Substitutions in a minibinder against a Bacteroidota response regulator

Target, a response regulator transcription factor from Bacteroidota, possibly a single domain of it: MDQVKGIYDCIIVDDDDLDRLMLLSQVRKYPFLRVAGEFESAMDALEHIKANGEPDVLLLDVDMPEMSGLELRRQLLPIPACIFVTSHPEFAIDGFESAALDYIVKPLKADRFAKAMQRLEQFLSIHSKAELLDYTLGADTLFIKEGVNRVKLQLYDIVYLEALKDYTGIVTRQKKFNVLSPLGNLLKEPAFRNFVRIHRSYAIQKHYVEEISSRGVKVNEQVLPIGRSYKDSLEELFLK

Starting binder, 80 residues: SRVEELFRRMAETKSPEEIKELASQITSKDLARLLQERVPEGNREKADLNVEMVNAWKGLDENPENAKIFAKAARKYLAL

The two are predicted to dock like this:
């Protein structure tokens, strides 16, 4: 089956003229990418995206005036691939939390960039599948729509999801959000691929599981029930 | 161009100190303009040379070997 897209749009955001040019010249070695724009600021990139639509790939410096590349990425969560290229190795953990595909420390080297492009091409070729290769250094983040507001969440912070008829409650360590999507539909989204459904009304993340018992699954000091049809697969998944 | 003339002078000297002085006369804007003219078609050799040149230029004050690396990259650039 032929893919719908063989060439993917990318944008480059870096406030340093030479670093931006260096990235542009490297990207142009790879025919599966087309540079849709290059920007010296996060705000210019946001204005372009508002006017022209979202690219498939972000190449971002982290340390930029006014708005960092990490903050820019958090506002652009639907964009499937993000690679950071920066002079600050201390931000690698933050890149992990921003769902980056790769994190390249300057000075940029052509062979290191080639490795990132190999990962990117593989990622893009399987993006439409439910499975994603884990090349990121951190937890995914996302925007949800709660009423008329868009709220940014880090997926790591979500303890469990609760079905509420046409809504799903997203329960984090700090507060609860409600989104207009049935639980089953929400779990089909790639961002929720690592959530485990334990009941017709509940799905959880594995790293919050404290105990599995006859009474249910204990997550973040709460006990959630296990549905009858979920019991055997849960025991197999967690006891391996 | 002014940057290309500085490249030629770097190729004519073996003094690391003179190479650094000549490279220090190149502004980031002038270097960017020169390299931008040579990017349009995805030439792999030029793209990799751009990386080597920018890294060496930015590191002129951090590592004394960067002057030699930059001069070598400049010679390659002139040959292309």
């Amino acid at each position: 089956m032929d893919q719908v897209k063989g060439i993917y749009d990318c944008i480059i955001v870096d406030d340093d003229d030479l670093d931006r040019l260096m990235l542009l010249s490297q990207v142009r070695k790879y025919p599966f990418l087309r540079v849709a724009g290059e920007f010296e600021s996060a705000m210019d990139a946001l204005e372009h995206i508002k006017a022209n639509g979202e690219p498939d790939v972000l190449l971002l410096d982290v340390d930029m005036p006014e708005m960092s590349g990490l903050e820019l990425r958090r506002q652009l969560l639907p964009i499937p691939a993000c690679i950071f290229v920066t002079s600050h190795p201390e931000f690698a953990i933050d890149g992990f939390e921003s769902a980056a595909l790769d994190y390249i420390v300057k000075p940029l080297k052509a062979d290191r960039f080639a490795k990132a492009m190999q990962r990117l091409e593989q990622f893009l070729s399987i993006h439409s599948k439910a499975e994603l290769l884990d090349y990121t250094l951190g937890a995914d983040t996302l925007f949800i729509k709660e009423g008329v507001n868009r709220v940014k969440l880090q997926l790591y912070d979500i303890v469990y999801l609760e079905a509420l008829k046409d809504y799903t409650g997203i329960v984090t360590r700090q507060k609860k959000f409600n989104v207009l999507s049935p639980l089953g539909n929400l779990l089909k989204e790639p961002a929720f691929r690592n959530f485990v459904r334990i009941h017709r009304s509940y799905a959880i993340q594995k790293h919050y599981v404290e105990e599995i018992s006859s009474r249910g699954v204990k997550v973040n000091e709460q006990v959630l029930p296990i549905g009858r049809s979920y019991k055997d697969s849960l025991e197999e998944l967690f006891l391996k | 161009s002014r940057v290309e003339e500085l490249f030629r002078r770097m190729a004519e000297t073996k003094s690391p100190e003179e190479i650094k002085e000549l490279a220090s006369q190149i502004t980031s804007k002038d270097l960017a303009r020169l390299l931008q003219e040579r990017v349009p078609e995805g030439n792999r050799e030029k793209a990799d040379l751009n990386v080597e040149m920018v890294n060496a230029w930015k590191g002129l004050d951090e590592n004394p070997e960067n002057a030699k690396i930059f001069a070598k990259a400049a010679r390659k650039y002139l040959a292309l």

The site centres on a target helix that exposes hydrophobic L18, L21 and M22, followed by polar S25 and Q26. Acidic D16 and D19 mark one end, basic R28 and K29 the other, and a loop containing L108 runs alongside. The binder covers this surface with helix 3, helix 4 and the loop between them. The structures are computed rather than measured, so every effect on binding is a prediction. Each mutant is made from, and compared with, the current lead, initially the starting binder.

1. A32Y with K58I gives a large predicted loss. In the current lead, A32 in helix 3 rests against target L18, while K58 in helix 4 touches the same leucine and forms salt bridges with target D16 and D19. The mutant cannot be placed reliably on the target. Tyrosine may be too bulky, and isoleucine cannot pair with the aspartates, but this mutant does not separate the two effects.

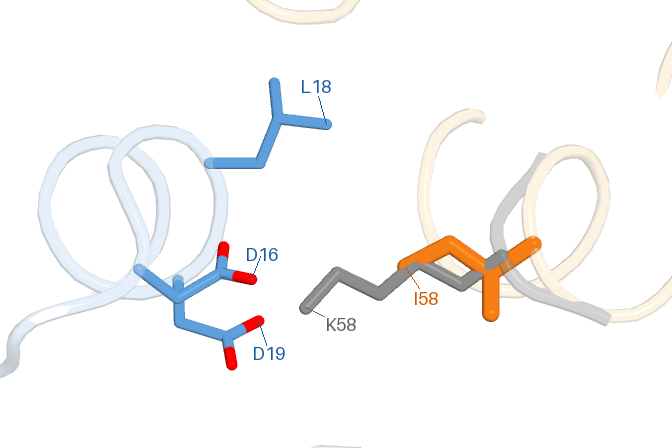
K58I near target D16, L18 and D19, with the mutant overlaid on the earlier pose, the old side chain gray, the new one orange and target residues blue. Here and below, any dashes link polar atoms that lie close in one sampled model; the text goes by what most predictions agree on, which may be fewer bonds.

2. V39M, in the binder's connecting loop, is superior by the score and becomes the current lead. Valine contacts target L24 and S25, whereas methionine keeps both and also reaches L21. Neighbouring binder P40 comes to rest against target S25. The longer, flexible side chain probably covers this partly hydrophobic stretch more fully.

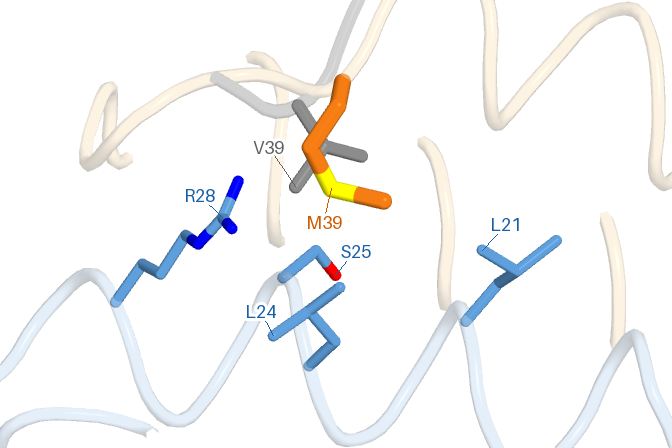
V39M with target L21, L24, S25 and R28.

3. V51Y, in helix 4, is far inferior by the score. Valine sits against target M22 and Q26, and with tyrosine in its place no dependable binding arrangement emerges. A rigid aromatic ring may not fit between the target's helix and its adjacent loop.

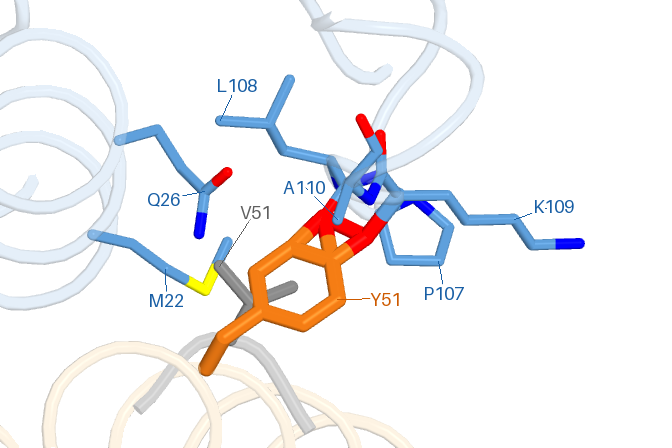
V51Y with target M22, Q26 and P107 to A110.

4. A large predicted loss follows from K29E in binder helix 3. The original lysine makes no consistent contact with the target, and the mutant's placement is uncertain, so contacts do not explain the result. One possibility is that the charge reversal is unfavourable near the acidic end of the site.

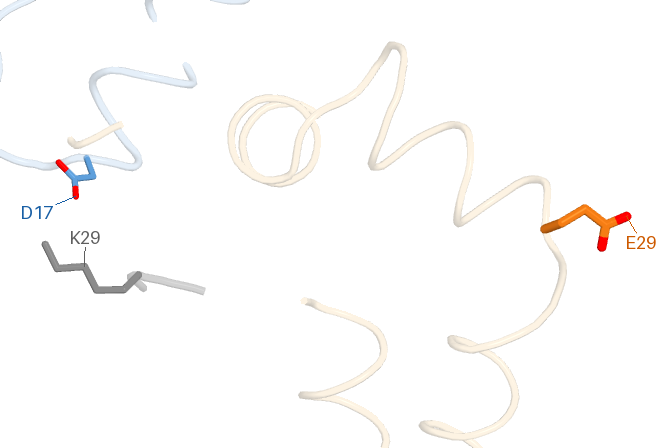
Binder K29E, overlaid on the earlier pose, with target D17.

5. The pair A32M and K58R is inferior by the score. Methionine extends position 32 from target L18 to D17 and L21, and arginine retains the lysine's salt bridges and its contact with target L18. Binder L35 gains target L21 and M22, but binder L31 loses target L18 and binder M39 loses target L21 and L24. The new packing seems to come at the expense of the old, though neither substitution can be singled out.

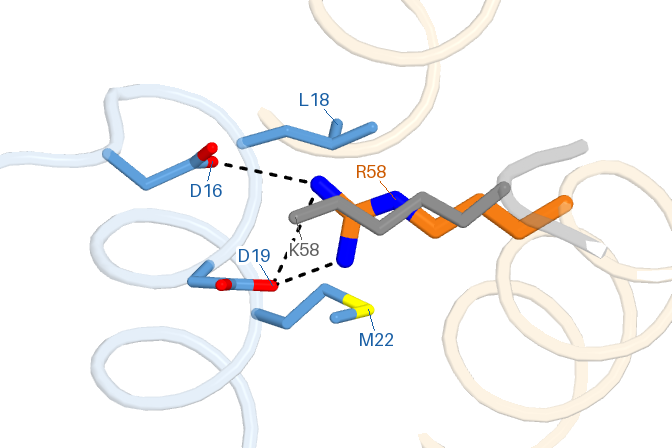
K58R with target D16, L18, D19 and M22.

6. Combining S28E and N55W produces a large predicted loss. N55 in helix 4 lies against target P107 and hydrogen-bonds to the backbone of L108, whereas tryptophan touches target K106 and P107 without that bond. In helix 3, S28 only grazes target L18, and glutamate meets it more fully but brings a negative charge close to target D16. Binder A32 also loses target L18. Both the missing hydrogen bond and the repulsion plausibly contribute.

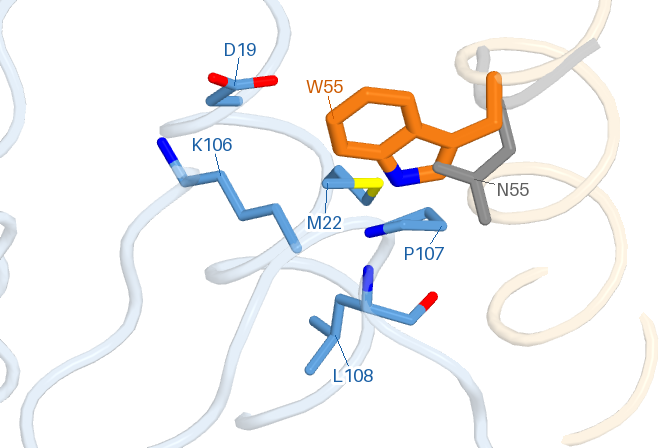
N55W with target D19, M22 and K106 to L108.

7. A47L with N50D, both in helix 4, is inferior by the score. Leucine keeps the alanine's contacts with target S25 and K29 and its backbone hydrogen bond to Q26, and adds target R28. Aspartate turns a marginal contact with target S25 into a hydrogen bond, while binder P40 loses that serine. The contacts do not clearly account for the decline, although partly burying a new charge could be costly.

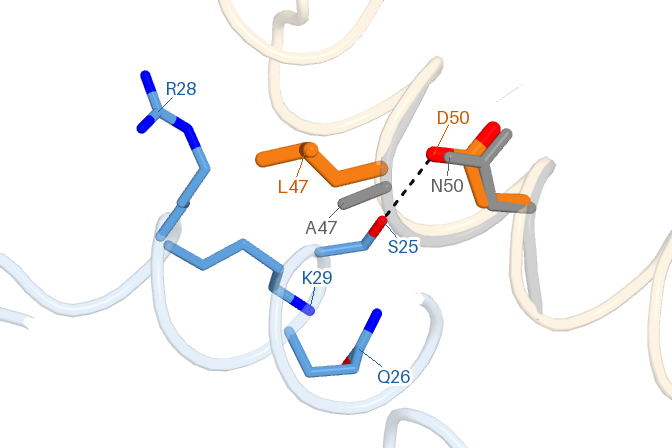
A47L and N50D with target S25, Q26, R28 and K29.

8. N43D with V51L yields a predicted gain, and both substitutions pass into the current lead. Loop position 43 has no stable target contact before or after. At position 51, leucine keeps target M22 and Q26 and extends to L108, K109 and A110. Binder N50 gains target M22, while binder M39 loses target L24. Leucine bridging two parts of the target is the likelier cause, but a contribution from N43D cannot be excluded.

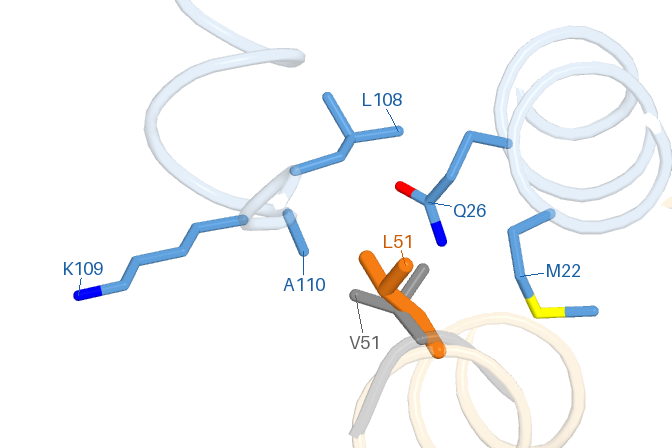
V51L with target M22, Q26, L108, K109 and A110.

9. By the score, V54W in helix 4 is far inferior. Like valine, tryptophan contacts target L18 and M22, and it adds a hydrogen bond to D19. However, binder L31, W57 and K58 all lose their hold on target L18. The large ring appears to disrupt the cluster around that leucine, at a cost that the new bond does not repay.

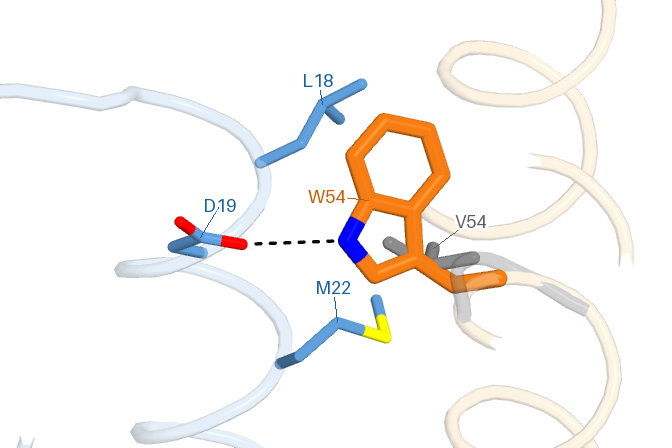
V54W with target L18, D19 and M22.

10. L51F and N55Y together bring a large predicted loss. In the current lead, L51 spans the target's helix and loop, and N55 bonds to the backbone of target L108. The mutant has no trustworthy modelled position. The result agrees with mutants 3 and 6 in suggesting that aromatic rings suit this region poorly, without showing which substitution matters more.

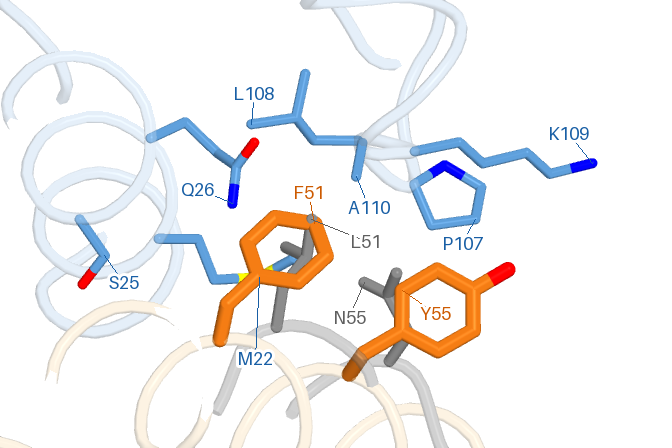
L51F and N55Y with target M22, S25, Q26 and P107 to A110.

11. V54A is inferior by the score. Alanine still touches target L18 and M22, and no other contact changes, so the smaller side chain presumably fills the same space less completely. With tryptophan also disfavoured, position 54 appears to prefer an intermediate size.

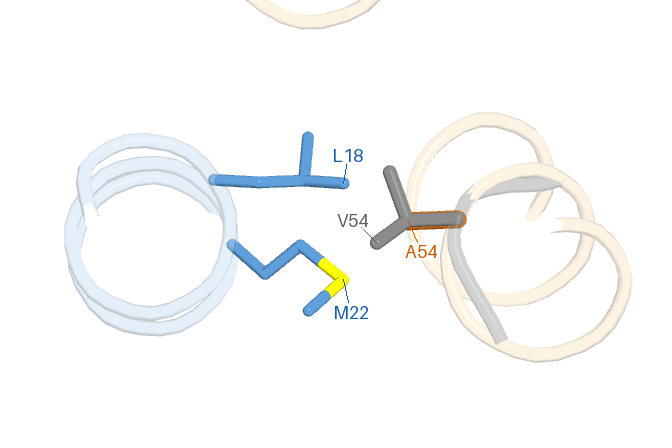
V54A with target L18 and M22.

12. On its own, K58I causes a large predicted loss. The lysine pairs with target D16 and D19 and lies against L18, and without it the binder finds no convincing placement. Isoleucine is hydrophobic but uncharged, which points to the salt bridges as an anchor. This substitution could therefore account for mutant 1, leaving the effect of A32Y unknown.

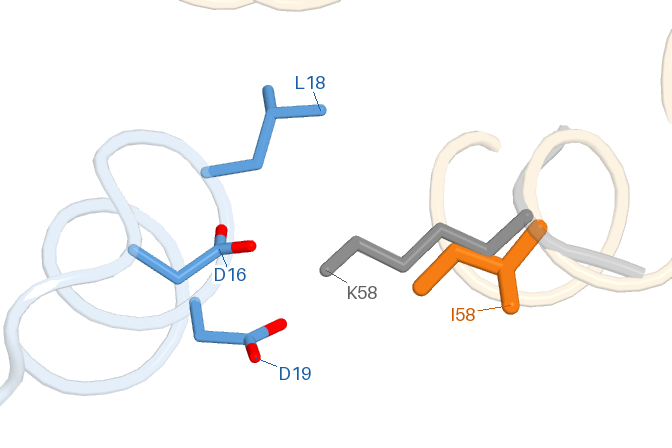
K58I, overlaid on the earlier pose, with target D16, L18 and D19.

13. R44Q, in helix 4, leaves the score essentially unchanged and is not carried forward. Arginine lies against target K29 despite their like charges. Glutamine keeps the contact without the repulsion, and binder M39 regains target L24. The charge at position 44 thus seems to matter little.

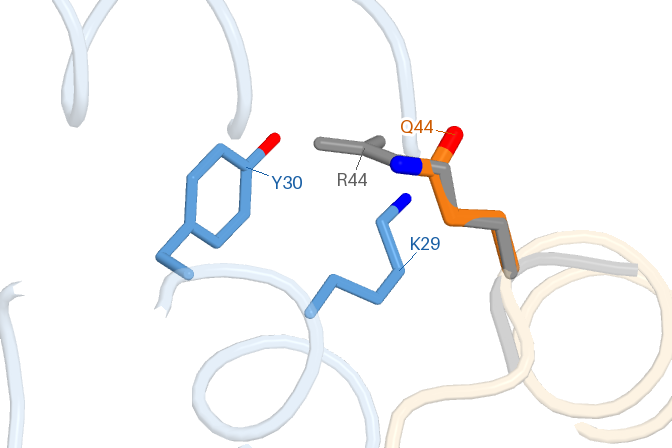
R44Q with target K29 and Y30.

14. M39T registers a predicted loss. Methionine contacts target L21 and S25 in the current lead, whereas threonine makes no lasting contact. Binder A47 also loses target K29, and new contacts from binder S28 to target L18 and binder E41 to target R28 apparently do not compensate. As in mutant 2, length and hydrophobicity seem to help this loop reach the target.

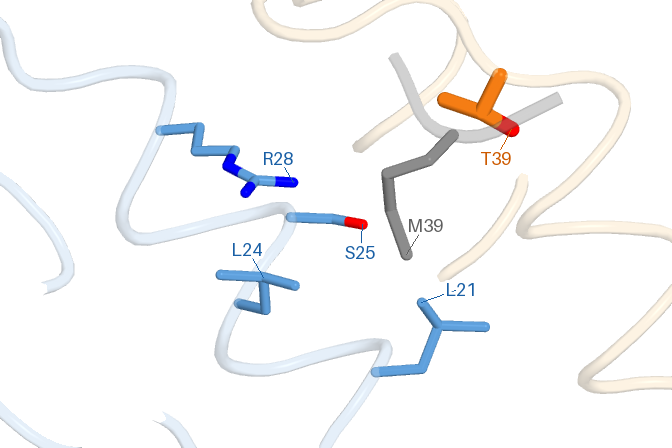
M39T with target L21, L24, S25 and R28.

15. P16L with L31F is superior by the score, and this mutant becomes the current lead. Position 16 in binder helix 2 makes no regular target contact as either residue. In helix 3, phenylalanine contacts target L18 just as leucine does, while binder M39 shifts from target L21 to L24. The ring may cover target L18 better, or removing proline may stabilize helix 2, but the contacts do not distinguish these explanations.

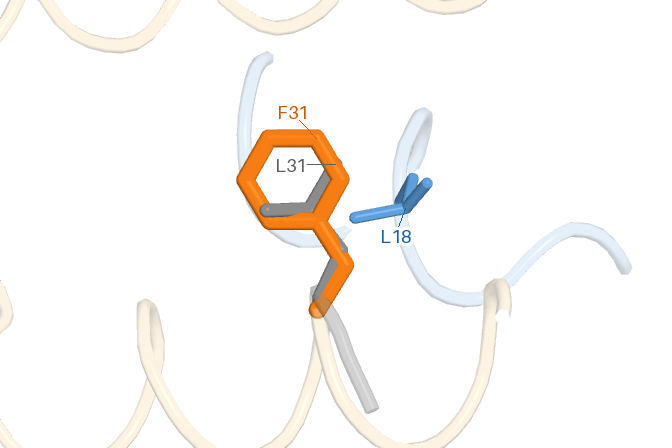
L31F with target L18.

16. A47L combined with L51E is far inferior by the score. Glutamate exchanges the broad packing of L51 for hydrogen bonds to target Q26 and the backbone of A110. L47 only brushes target S25 and K29, and its backbone no longer bonds to Q26. The hydrogen bonds from binder D48 to target Q26 and binder N55 to target L108 also disappear, despite new contacts elsewhere. A charge in the hydrophobic centre is a plausible cause, although A47L may share the blame.

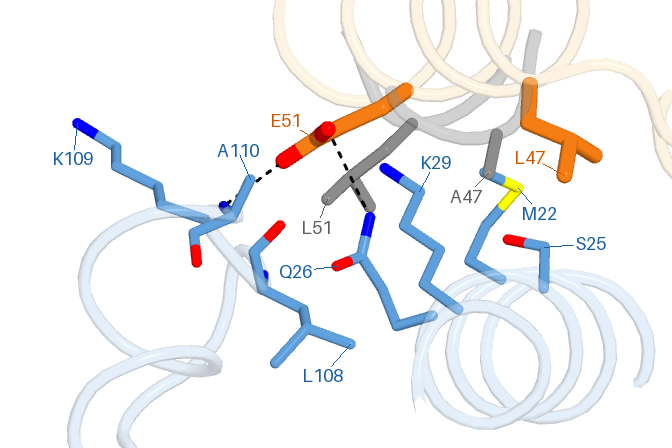
L51E and A47L with target M22, S25, Q26, K29 and L108 to A110.

17. Pairing A47L with D48N results in a large predicted loss. D48 in helix 4 hydrogen-bonds to target Q26 and forms a salt bridge with target K29, whereas asparagine hydrogen-bonds to both without the charge pairing. L47 keeps target S25 and K29 but lacks the backbone bond to Q26. The lost salt bridge may matter, yet A47L is never tested alone, and every mutant containing it also loses the contact between binder P40 and target S25.

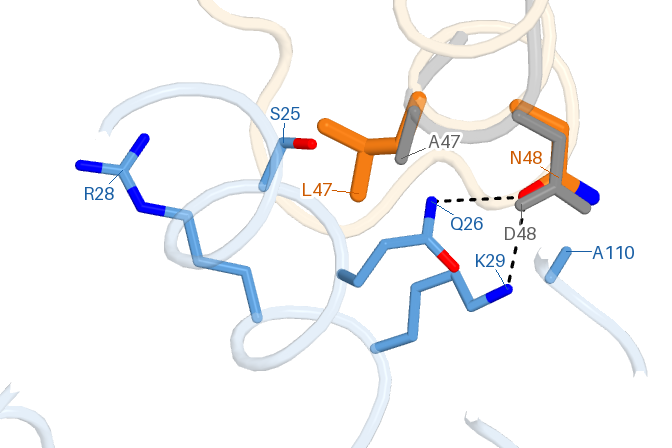
A47L and D48N with target S25, Q26, R28, K29 and A110.

The best design is mutant 15, which carries P16L, L31F, V39M, N43D and V51L. It is far superior to the starting binder by the score, and its interface is predicted with confidence.

Final binder: SRVEELFRRMAETKSLEEIKELASQITSKDFARLLQERMPEGDREKADLNLEMVNAWKGLDENPENAKIFAKAARKYLAL

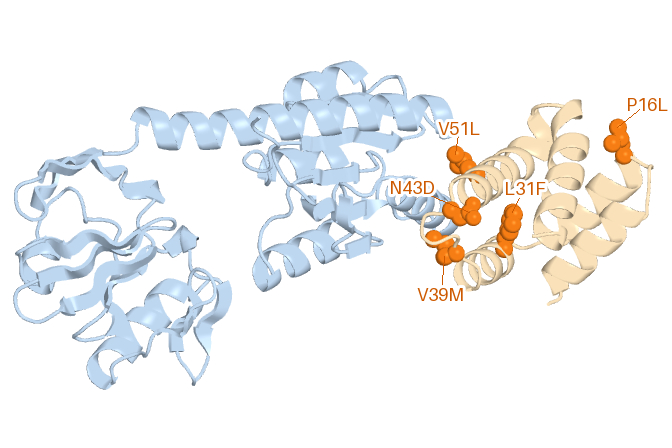
The final complex, with the target pale blue, the binder pale orange and side chains that differ from the start as orange spheres.

The predictions favour a binder with a closely fitted hydrophobic centre and a complementary charge at each end. Binder K58 pairs with target D16 and D19, and binder D48 with target K29, the evidence being firmer for K58. Binder F31, A32, V54 and W57 surround target L18, with valine preferred at 54 over both alanine and tryptophan. A long, flexible methionine suits position 39, and leucine at 51 links target M22 and Q26 to the segment around L108. F31 and L51 each arrive with a second substitution, so their individual benefits are inferred. Binder N55 and the backbone of the small A47 supply hydrogen bonds to target L108 and Q26, respectively.

The predictions disfavour removing the positive charge at binder position 58, reversing it at 29, shortening the side chain at 39, and placing aromatic rings at 51 or 54. Paired substitutions also argue, less directly, against glutamate at 28 or 51, aromatics at 55, larger residues at 32 or 47, and a neutral residue at 48. Added contacts offer little predicted benefit when they displace the packing and hydrogen bonds already in place.